Side-chain changes in a minibinder for a Clostridium EndoU protein

The target is a bacterial EndoU nuclease domain-containing protein from Clostridium, possibly a single domain of it.

Target sequence: MDESDEMDNIIFIDGISNTITKGKVKHILNRHTFNRVKNNLQYKIKTMPREDLEMDISERSFFNPSWSEEKVVEAAQQAYDTIIEQGEINGKHTVEVYGEEINVYIDNGKFGTAYGSHHYTLDDFGL

Starting binder sequence: NALRDLRFVQRFYRIVRNGGDEDGMIDPILVERARAILARYGFRNIPRASEVEDPRARQRMLRLLEEVIRRLEREVRRQQ

Structure prediction before any mutation:
Amino acid sequence: MDESDEMDNIIFIDGISNTITKGKVKHILNRHTFNRVKNNLQYKIKTMPREDLEMDISERSFFNPSWSEEKVVEAAQQAYDTIIEQGEINGKHTVEVYGEEINVYIDNGKFGTAYGSHHYTLDDFGL
Amino acid sequence: NALRDLRFVQRFYRIVRNGGDEDGMIDPILVERARAILARYGFRNIPRASEVEDPRARQRMLRLLEEVIRRLEREVRRQQ
Repeated sequence: MDESDEMDNIIFIDGISNTITKGKVKHILNRHTFNRVKNNLQYKIKTMPREDLEMDISERSFFNPSWSEEKVVEAAQQAYDTIIEQGEINGKHTVEVYGEEINVYIDNGKFGTAYGSHHYTLDDFGL
Repeated sequence: NALRDLRFVQRFYRIVRNGGDEDGMIDPILVERARAILARYGFRNIPRASEVEDPRARQRMLRLLEEVIRRLEREVRRQQ
């Protein structure tokens, strides 16, 4: 967990960065990948009301559960670069990457978050 | 639906008060959903997703959420 001093991977291109920071990479993996969420739910189910977890999970959109984390990050990067190349700098946009719809939120040219198109219930996690 | 909005805003309020979700970050799509609800109730100068990590903006967001929760609770009671 050493990301406080290593946020130097931002690349300046014509005043707009296409870089996804390490913190944003961790965020999309923790929030939108099946295996990371499953792991976190093992602990949350012991301390949080089930109804709250059901609501939370039902509102998320996930990347393809068969993708490695590297492929997830590559898909988010390709989607973001595509959207920037199209001239979009704000809002939610959807592009197809690796045969799947990938959603990206952008604020003033900067990557905010990304997610896939798969949906699950809490029961899908075996809990 | 006032009940659905109330449940969302209560959950979002806890995320903001706690300084983020499990990774210490506040997802910008949740912020935009909260902003839409607040705007519908007439609130203005609502912190943007890029601003909520600032302590002053976070405190303003919490105060706005507290106010809209009270209004939503009243509306839900009237619909029963």

All structures and changes in binding described here are computed predictions, not laboratory measurements.

The first mutant changes Asp23 to Thr in a binder loop, and predicted binding is essentially unchanged. Asp23 lies against the target's His27 and hydrogen bonds to it. Threonine does both and also touches target Asn30 and Arg31. Elsewhere, binder Ser50 gains a backbone hydrogen bond to target Asp107, but binder Arg14 loses its salt bridge to target Asp52, and binder Asp27 its hydrogen bond to target Thr113. Gains and losses may simply cancel. The starting design remains the incumbent, the best design so far and the basis for the next mutant.

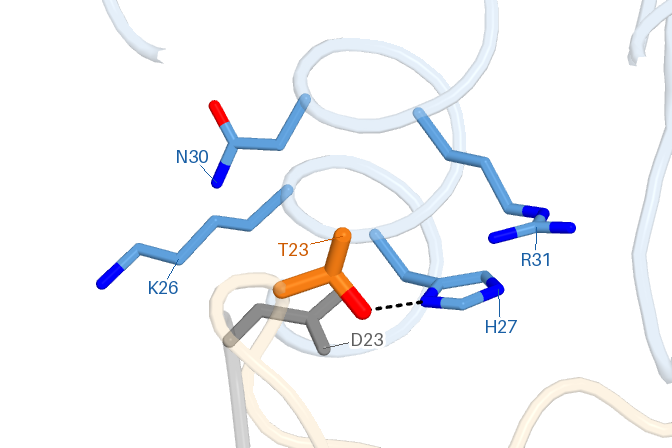
Binder Asp23 to Thr, with the old side chain in gray, the new one in orange, and target Lys26, His27, Asn30 and Arg31 in blue. Throughout, dashed lines are the polar contacts of just the one model drawn; the discussion ignores those that don't recur across predictions.

Changing Glu32 to Asp and Arg33 to Met together, in the binder's second helix, gives a mutant that underperforms in silico. The shorter acid at position 32 still rests on target Tyr105 and hydrogen bonds to it. Methionine, however, only grazes target Glu59, with which Arg33 forms a salt bridge. The lost charge pair is a plausible cause, though the two changes are not tested separately. Neither is kept.

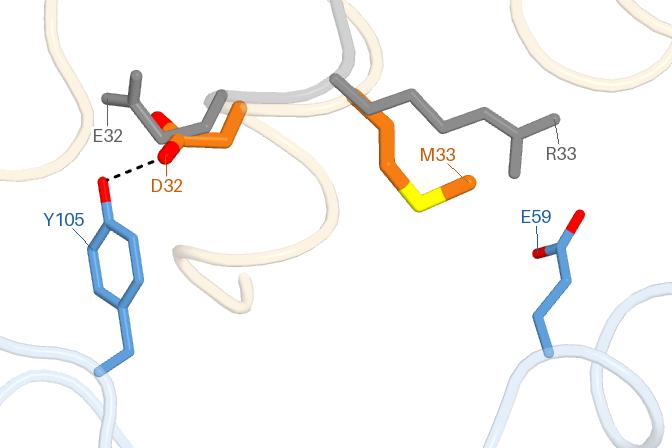
Binder Glu32 to Asp and Arg33 to Met, with target Glu59 and Tyr105.

Arg4 to Tyr, in the binder's first helix, combined with Asp23 to Thr, comes out ahead in the prediction. Arg4 hardly reaches target Met55 and Glu59, whereas tyrosine lies against the methionine and hydrogen bonds to the glutamate. An aromatic ring tipped with a hydroxyl suits such neighboring nonpolar and polar partners. Thr23 makes the same contacts as before, and since that change alone has little effect, the gain probably comes from Tyr4, by itself or in concert with the threonine. Both changes enter the new incumbent.

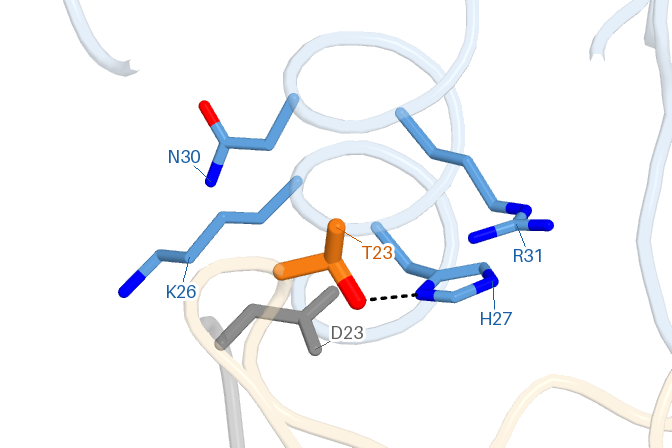
Binder Asp23 to Thr, with target Lys26, His27, Asn30 and Arg31.

Ser50 to Asp, in a binder loop, is predicted to destabilize the complex severely. The serine sits against target Asp107 and hydrogen bonds to it through both side chain and backbone. Aspartate stays in contact but loses this bonding and places one negative charge beside another. Repulsion in place of a hydrogen bond donor is the likely explanation, and Ser50 stays.

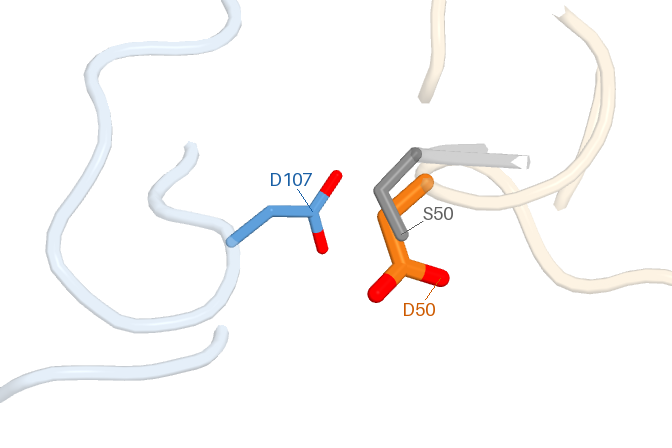
Binder Ser50 to Asp, with target Asp107.

With Asp27 to Tyr, just before the binder's second helix, the mutant scores far below the incumbent. Asp27 nestles against target His27 and Arg31, forming a hydrogen bond with the first and a salt bridge with the second. The mutant cannot be placed reliably on the target, so its contacts are unknown. A bulky neutral ring would forfeit the charge pair and might not fit the space. The change is dropped.

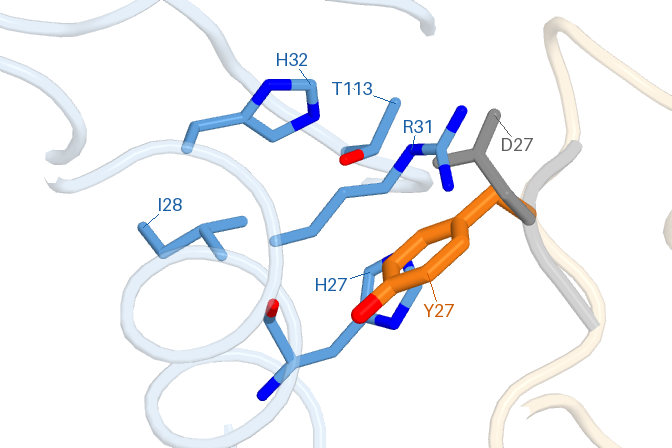
Binder Asp27 to Tyr, laid onto the earlier design's pose, with target His27, Ile28, Arg31, His32 and Thr113.

When the binder's loop residue Glu22 is changed to Gln, predicted binding is greatly reduced. In the incumbent, the glutamate lies along target Asn40 and Lys44 and forms salt bridges with target Lys44 and Arg60. No dependable bound arrangement emerges for the mutant. Because glutamine has almost the same size and shape but no charge, the result suggests that the charge itself matters here. Glu22 is retained.

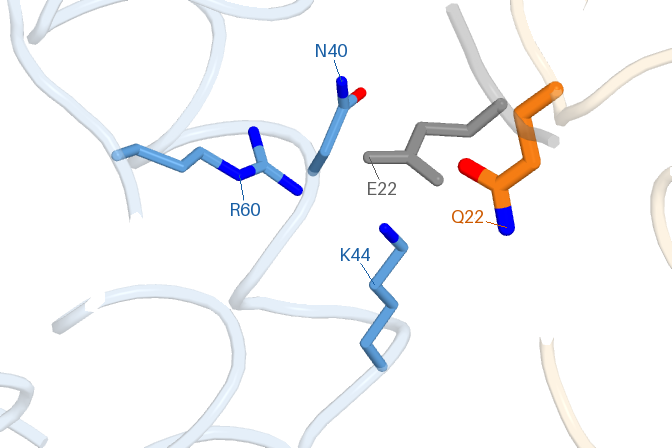
Binder Glu22 to Gln, with target Asn40, Lys44 and Arg60.

Glu32 to Leu, in the binder's second helix, outperforms the incumbent in silico. Leucine gives up the glutamate's hydrogen bond to target Tyr105 but remains against that residue. Nearby, binder Ile29 gains contact with target Lys92 and Thr113, while binder Ser50 loses part of its contact with target Asp107. The tyrosine ring appears to be better served by a nonpolar neighbor than by an acid, which is costly to withdraw from water. Leu32 is carried forward.

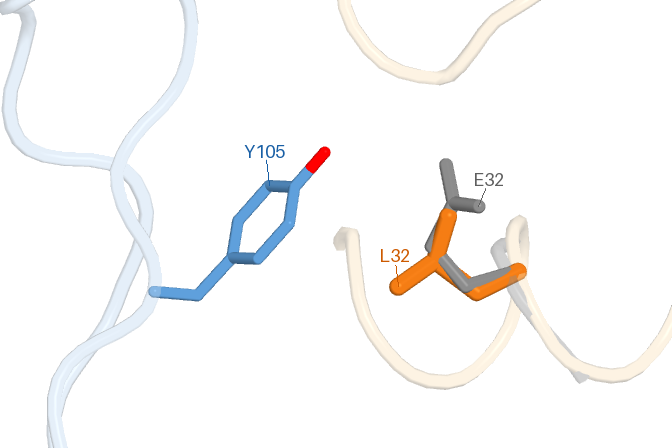
Binder Glu32 to Leu, with target Tyr105.

Arg11 to Lys, in the binder's first helix, comes out far behind in the prediction. Arg11 rests on target Asp56 and forms a salt bridge with target Glu59, while the mutant's placement is too uncertain to interpret. Lysine preserves the positive charge, so the site may depend on arginine's longer reach or on its flat guanidinium group, which donates hydrogen bonds in several directions. The arginine stays.

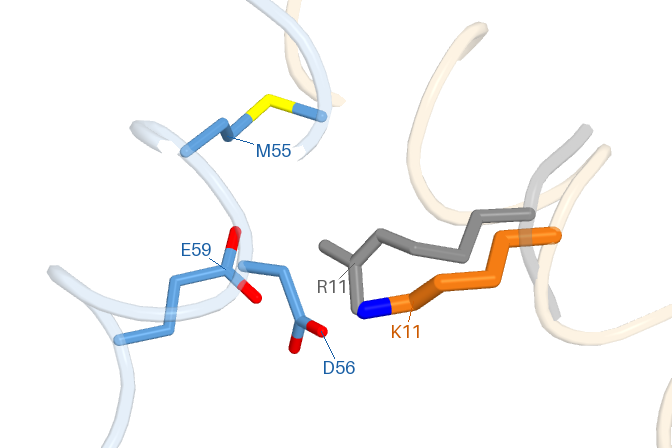
Binder Arg11 to Lys, with target Met55, Asp56 and Glu59.

Predicted binding is reduced by Tyr4 to Pro in the same helix. The tyrosine's contact with target Met55 and its hydrogen bond to target Glu59 disappear, and proline finds no lasting partner on the target. This supports the earlier inference that Tyr4 contributes to the interface, and the incumbent keeps it.

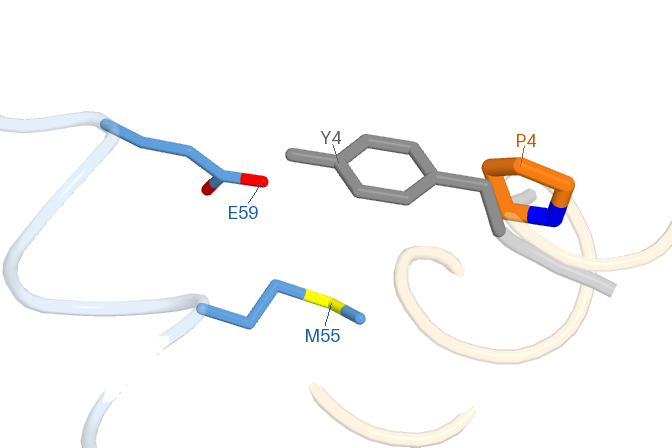
Binder Tyr4 to Pro, with target Met55 and Glu59.

Met25 to Gly, in the binder loop preceding the second helix, scores about level with the incumbent. Methionine leans on target His27, whereas glycine makes no persistent contact. Binder Thr23 also adjusts, trading its packing against that histidine for a backbone hydrogen bond. The methionine seems to add little, a reminder that a side chain can touch the target without being needed. The change is not adopted.

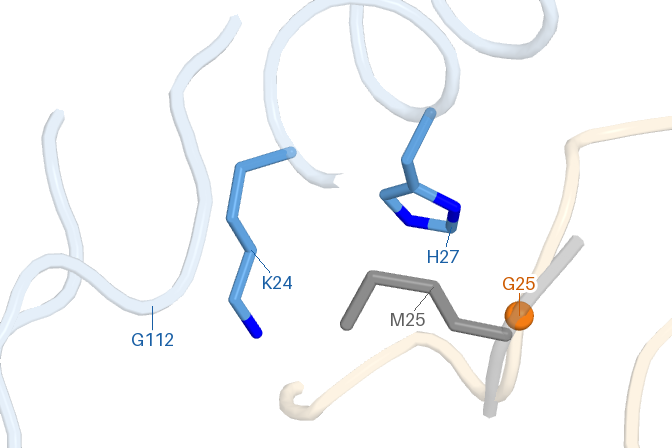
Binder Met25 to Gly, with target Lys24, His27 and Gly112.

Phe8 to Trp, in the binder's first helix, is predicted to stabilize the complex. Phenylalanine only brushes target Met55. The larger indole settles against it and also hydrogen bonds to target Glu59, which a phenyl ring, lacking an NH group, cannot do. In exchange, binder Tyr4 loses its hydrogen bond to that glutamate and binder Arg7 its contact with that methionine. Tryptophan appears to serve this mixed patch well enough to outweigh the losses, and it joins the incumbent.

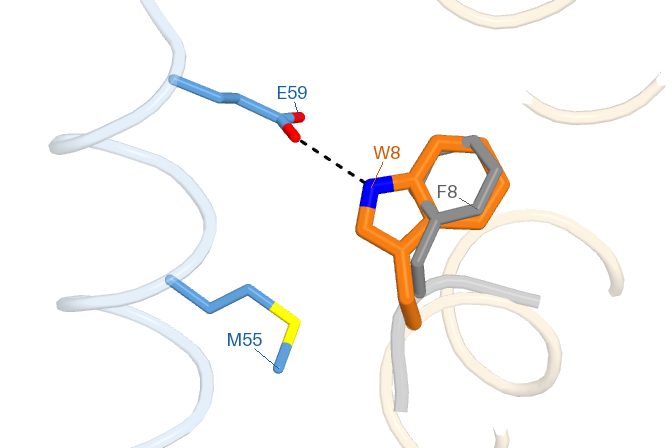
Binder Phe8 to Trp, with target Met55 and Glu59.

The mutant carrying Glu22 to Met underperforms by a wide margin in silico. In the current incumbent, Glu22 has a backbone hydrogen bond to target Asn30, touches target Asn40, and pairs with target Lys44 and Arg60. Methionine retains only the Asn40 contact. New salt bridges elsewhere, from binder Asp21 to target Arg31 and from binder Arg48 to target Asp107, do not rescue it. As with glutamine, length without charge seems insufficient, and the change is discarded.

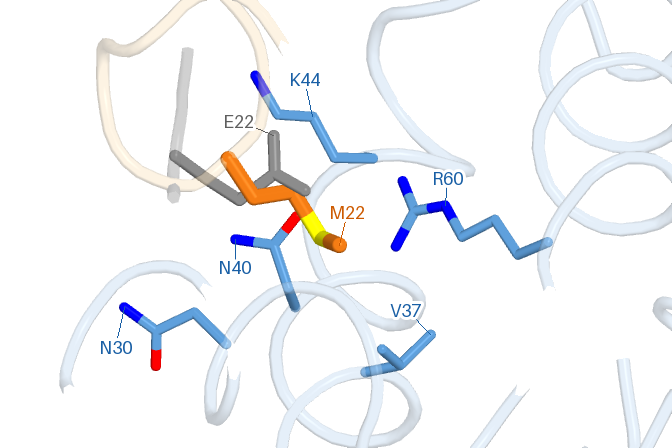
Binder Glu22 to Met, with target Asn30, Val37, Asn40, Lys44 and Arg60.

Glu22 to Asp together with Thr23 to Val, in the same binder loop, sharply reduces predicted binding. Aspartate still pairs with target Lys44 but loses target Arg60, Asn30 and Asn40, probably because it is one carbon shorter. Valine resembles threonine in shape but has no hydroxyl. It touches only target Asn30, losing the hydrogen bond to target His27 and the packing against target His27 and Arg31. Either change, or both, could be responsible, and neither is kept.

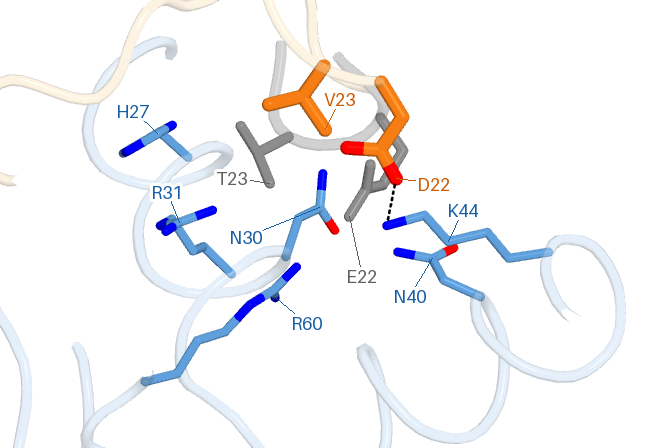
Binder Glu22 to Asp and Thr23 to Val, with target His27, Asn30, Arg31, Asn40, Lys44 and Arg60.

A mutant combining Tyr4 to Arg with Ser50 to Lys scores far below the incumbent. It removes the ring that lies on target Met55 and the hydroxyl that bonds to target Asp107, and the prediction yields no trustworthy bound structure. Lysine might be expected to suit a neighboring aspartate, but any such benefit is not apparent here. The effects of the two changes cannot be separated, and both are rejected.

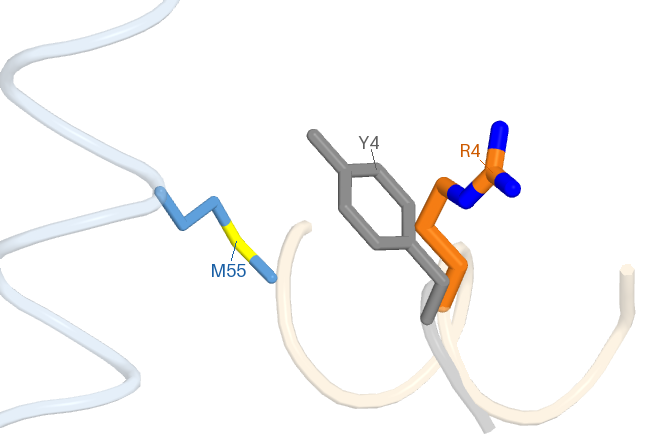
Binder Tyr4 to Arg, laid onto the earlier design's pose, with target Met55.

Arg7 to Met, in the binder's first helix, is predicted to destabilize the complex markedly. Arg7 lies along target Glu51 and forms salt bridges with it and with target Asp52. Methionine touches target Glu51 and Met55 but offers the acids no countercharge. Nonpolar contact appears to be a poor substitute for charge pairing on this acidic stretch, and Arg7 remains.

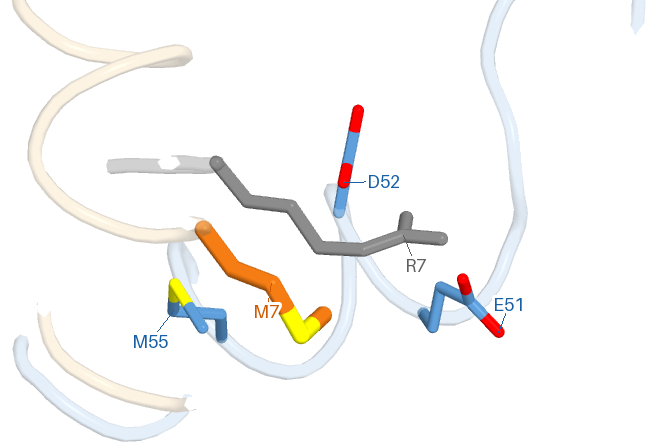
Binder Arg7 to Met, with target Glu51, Asp52 and Met55.

Changing the binder's Glu22 to Ser leaves the mutant far behind in the prediction. The small, neutral serine keeps none of the glutamate's contacts with target Asn30, Asn40, Lys44 and Arg60. Taken with the glutamine, methionine and aspartate mutants, this suggests a need for both negative charge and reach, although the evidence on reach is weaker because aspartate is tested only alongside another change. The incumbent stands.

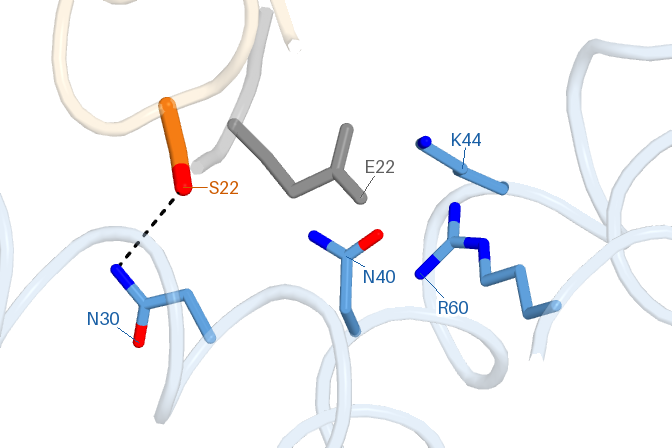
Binder Glu22 to Ser, with target Asn30, Asn40, Lys44 and Arg60.

Pro28 to Ser, at the start of the binder's second helix, underperforms heavily in silico. The proline ring fits against target Tyr105, Gly112 and Thr113, while the mutant's position on the target is unresolved. Serine is more polar and more flexible, so it may sacrifice both a snug nonpolar contact and the backbone restraint that positions neighboring residues. Proline is retained.

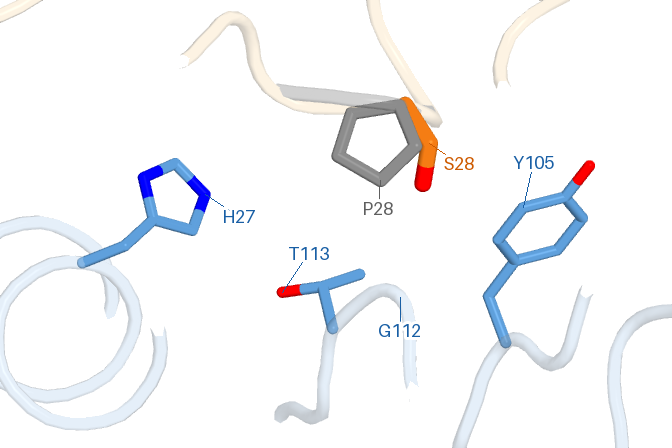
Binder Pro28 to Ser, laid onto the earlier design's pose, with target His27, Tyr105, Gly112 and Thr113.

Arg33 to Lys, further along that helix, leaves predicted binding about the same. Either side chain forms a salt bridge with target Glu59. A positive charge seems sufficient here, in contrast to binder position 11, where the same substitution beside the same glutamate is very costly. The incumbent keeps Arg33.

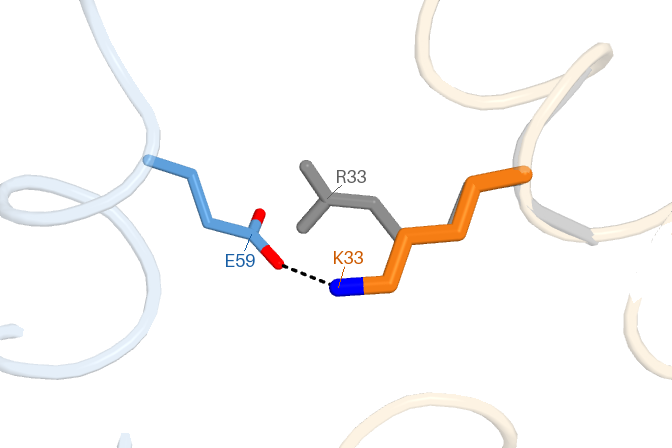
Binder Arg33 to Lys, with target Glu59.

The best design overall carries Arg4 to Tyr, Phe8 to Trp, Asp23 to Thr and Glu32 to Leu. It comes out far ahead of the starting design in the prediction, and its interface is modelled with confidence.

Final binder sequence: NALYDLRWVQRFYRIVRNGGDETGMIDPILVLRARAILARYGFRNIPRASEVEDPRARQRMLRLLEEVIRRLEREVRRQQ

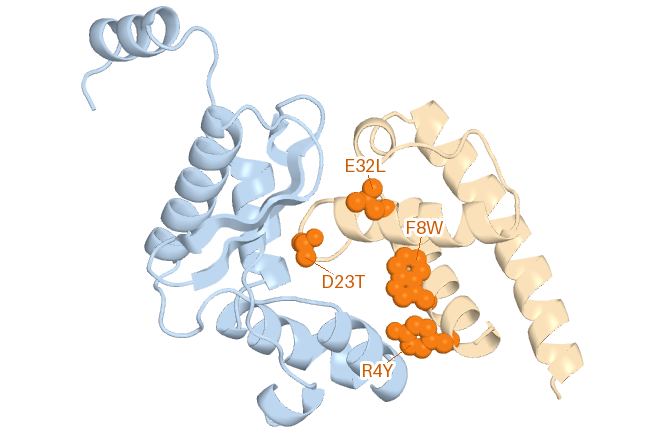
The whole final complex, with the target in pale blue, the binder in pale orange, and the side chains that differ from the start as orange spheres.

Against the target's acidic helix, the predictions favor a mix of basic and aromatic side chains. Binder Arg7 pairs with target Glu51 and Asp52, binder Arg11 with target Asp56 and Glu59, and either arginine or lysine at binder position 33 with Glu59. The binder's Tyr4 and Trp8 cover target Met55, with the tryptophan also bonding to Glu59.

In the binder's loops, the predictions favor acids and small hydroxyl groups: Glu22 for target Lys44 and Arg60, Thr23 and Asp27 for target His27 and Arg31, and Ser50 for target Asp107. The binder's Met25 appears dispensable. Around target Tyr105 they favor nonpolar contact from binder Pro28 and Leu32, joined by Ile29, which is not itself varied.

The binder changes to avoid, on this computed evidence, are removing the charge at position 7 or 22, shortening Arg11 to lysine, putting a bulky neutral ring at 27, replacing Tyr4 with proline or Pro28 with serine, and placing an acid at 50 beside the target's Asp107.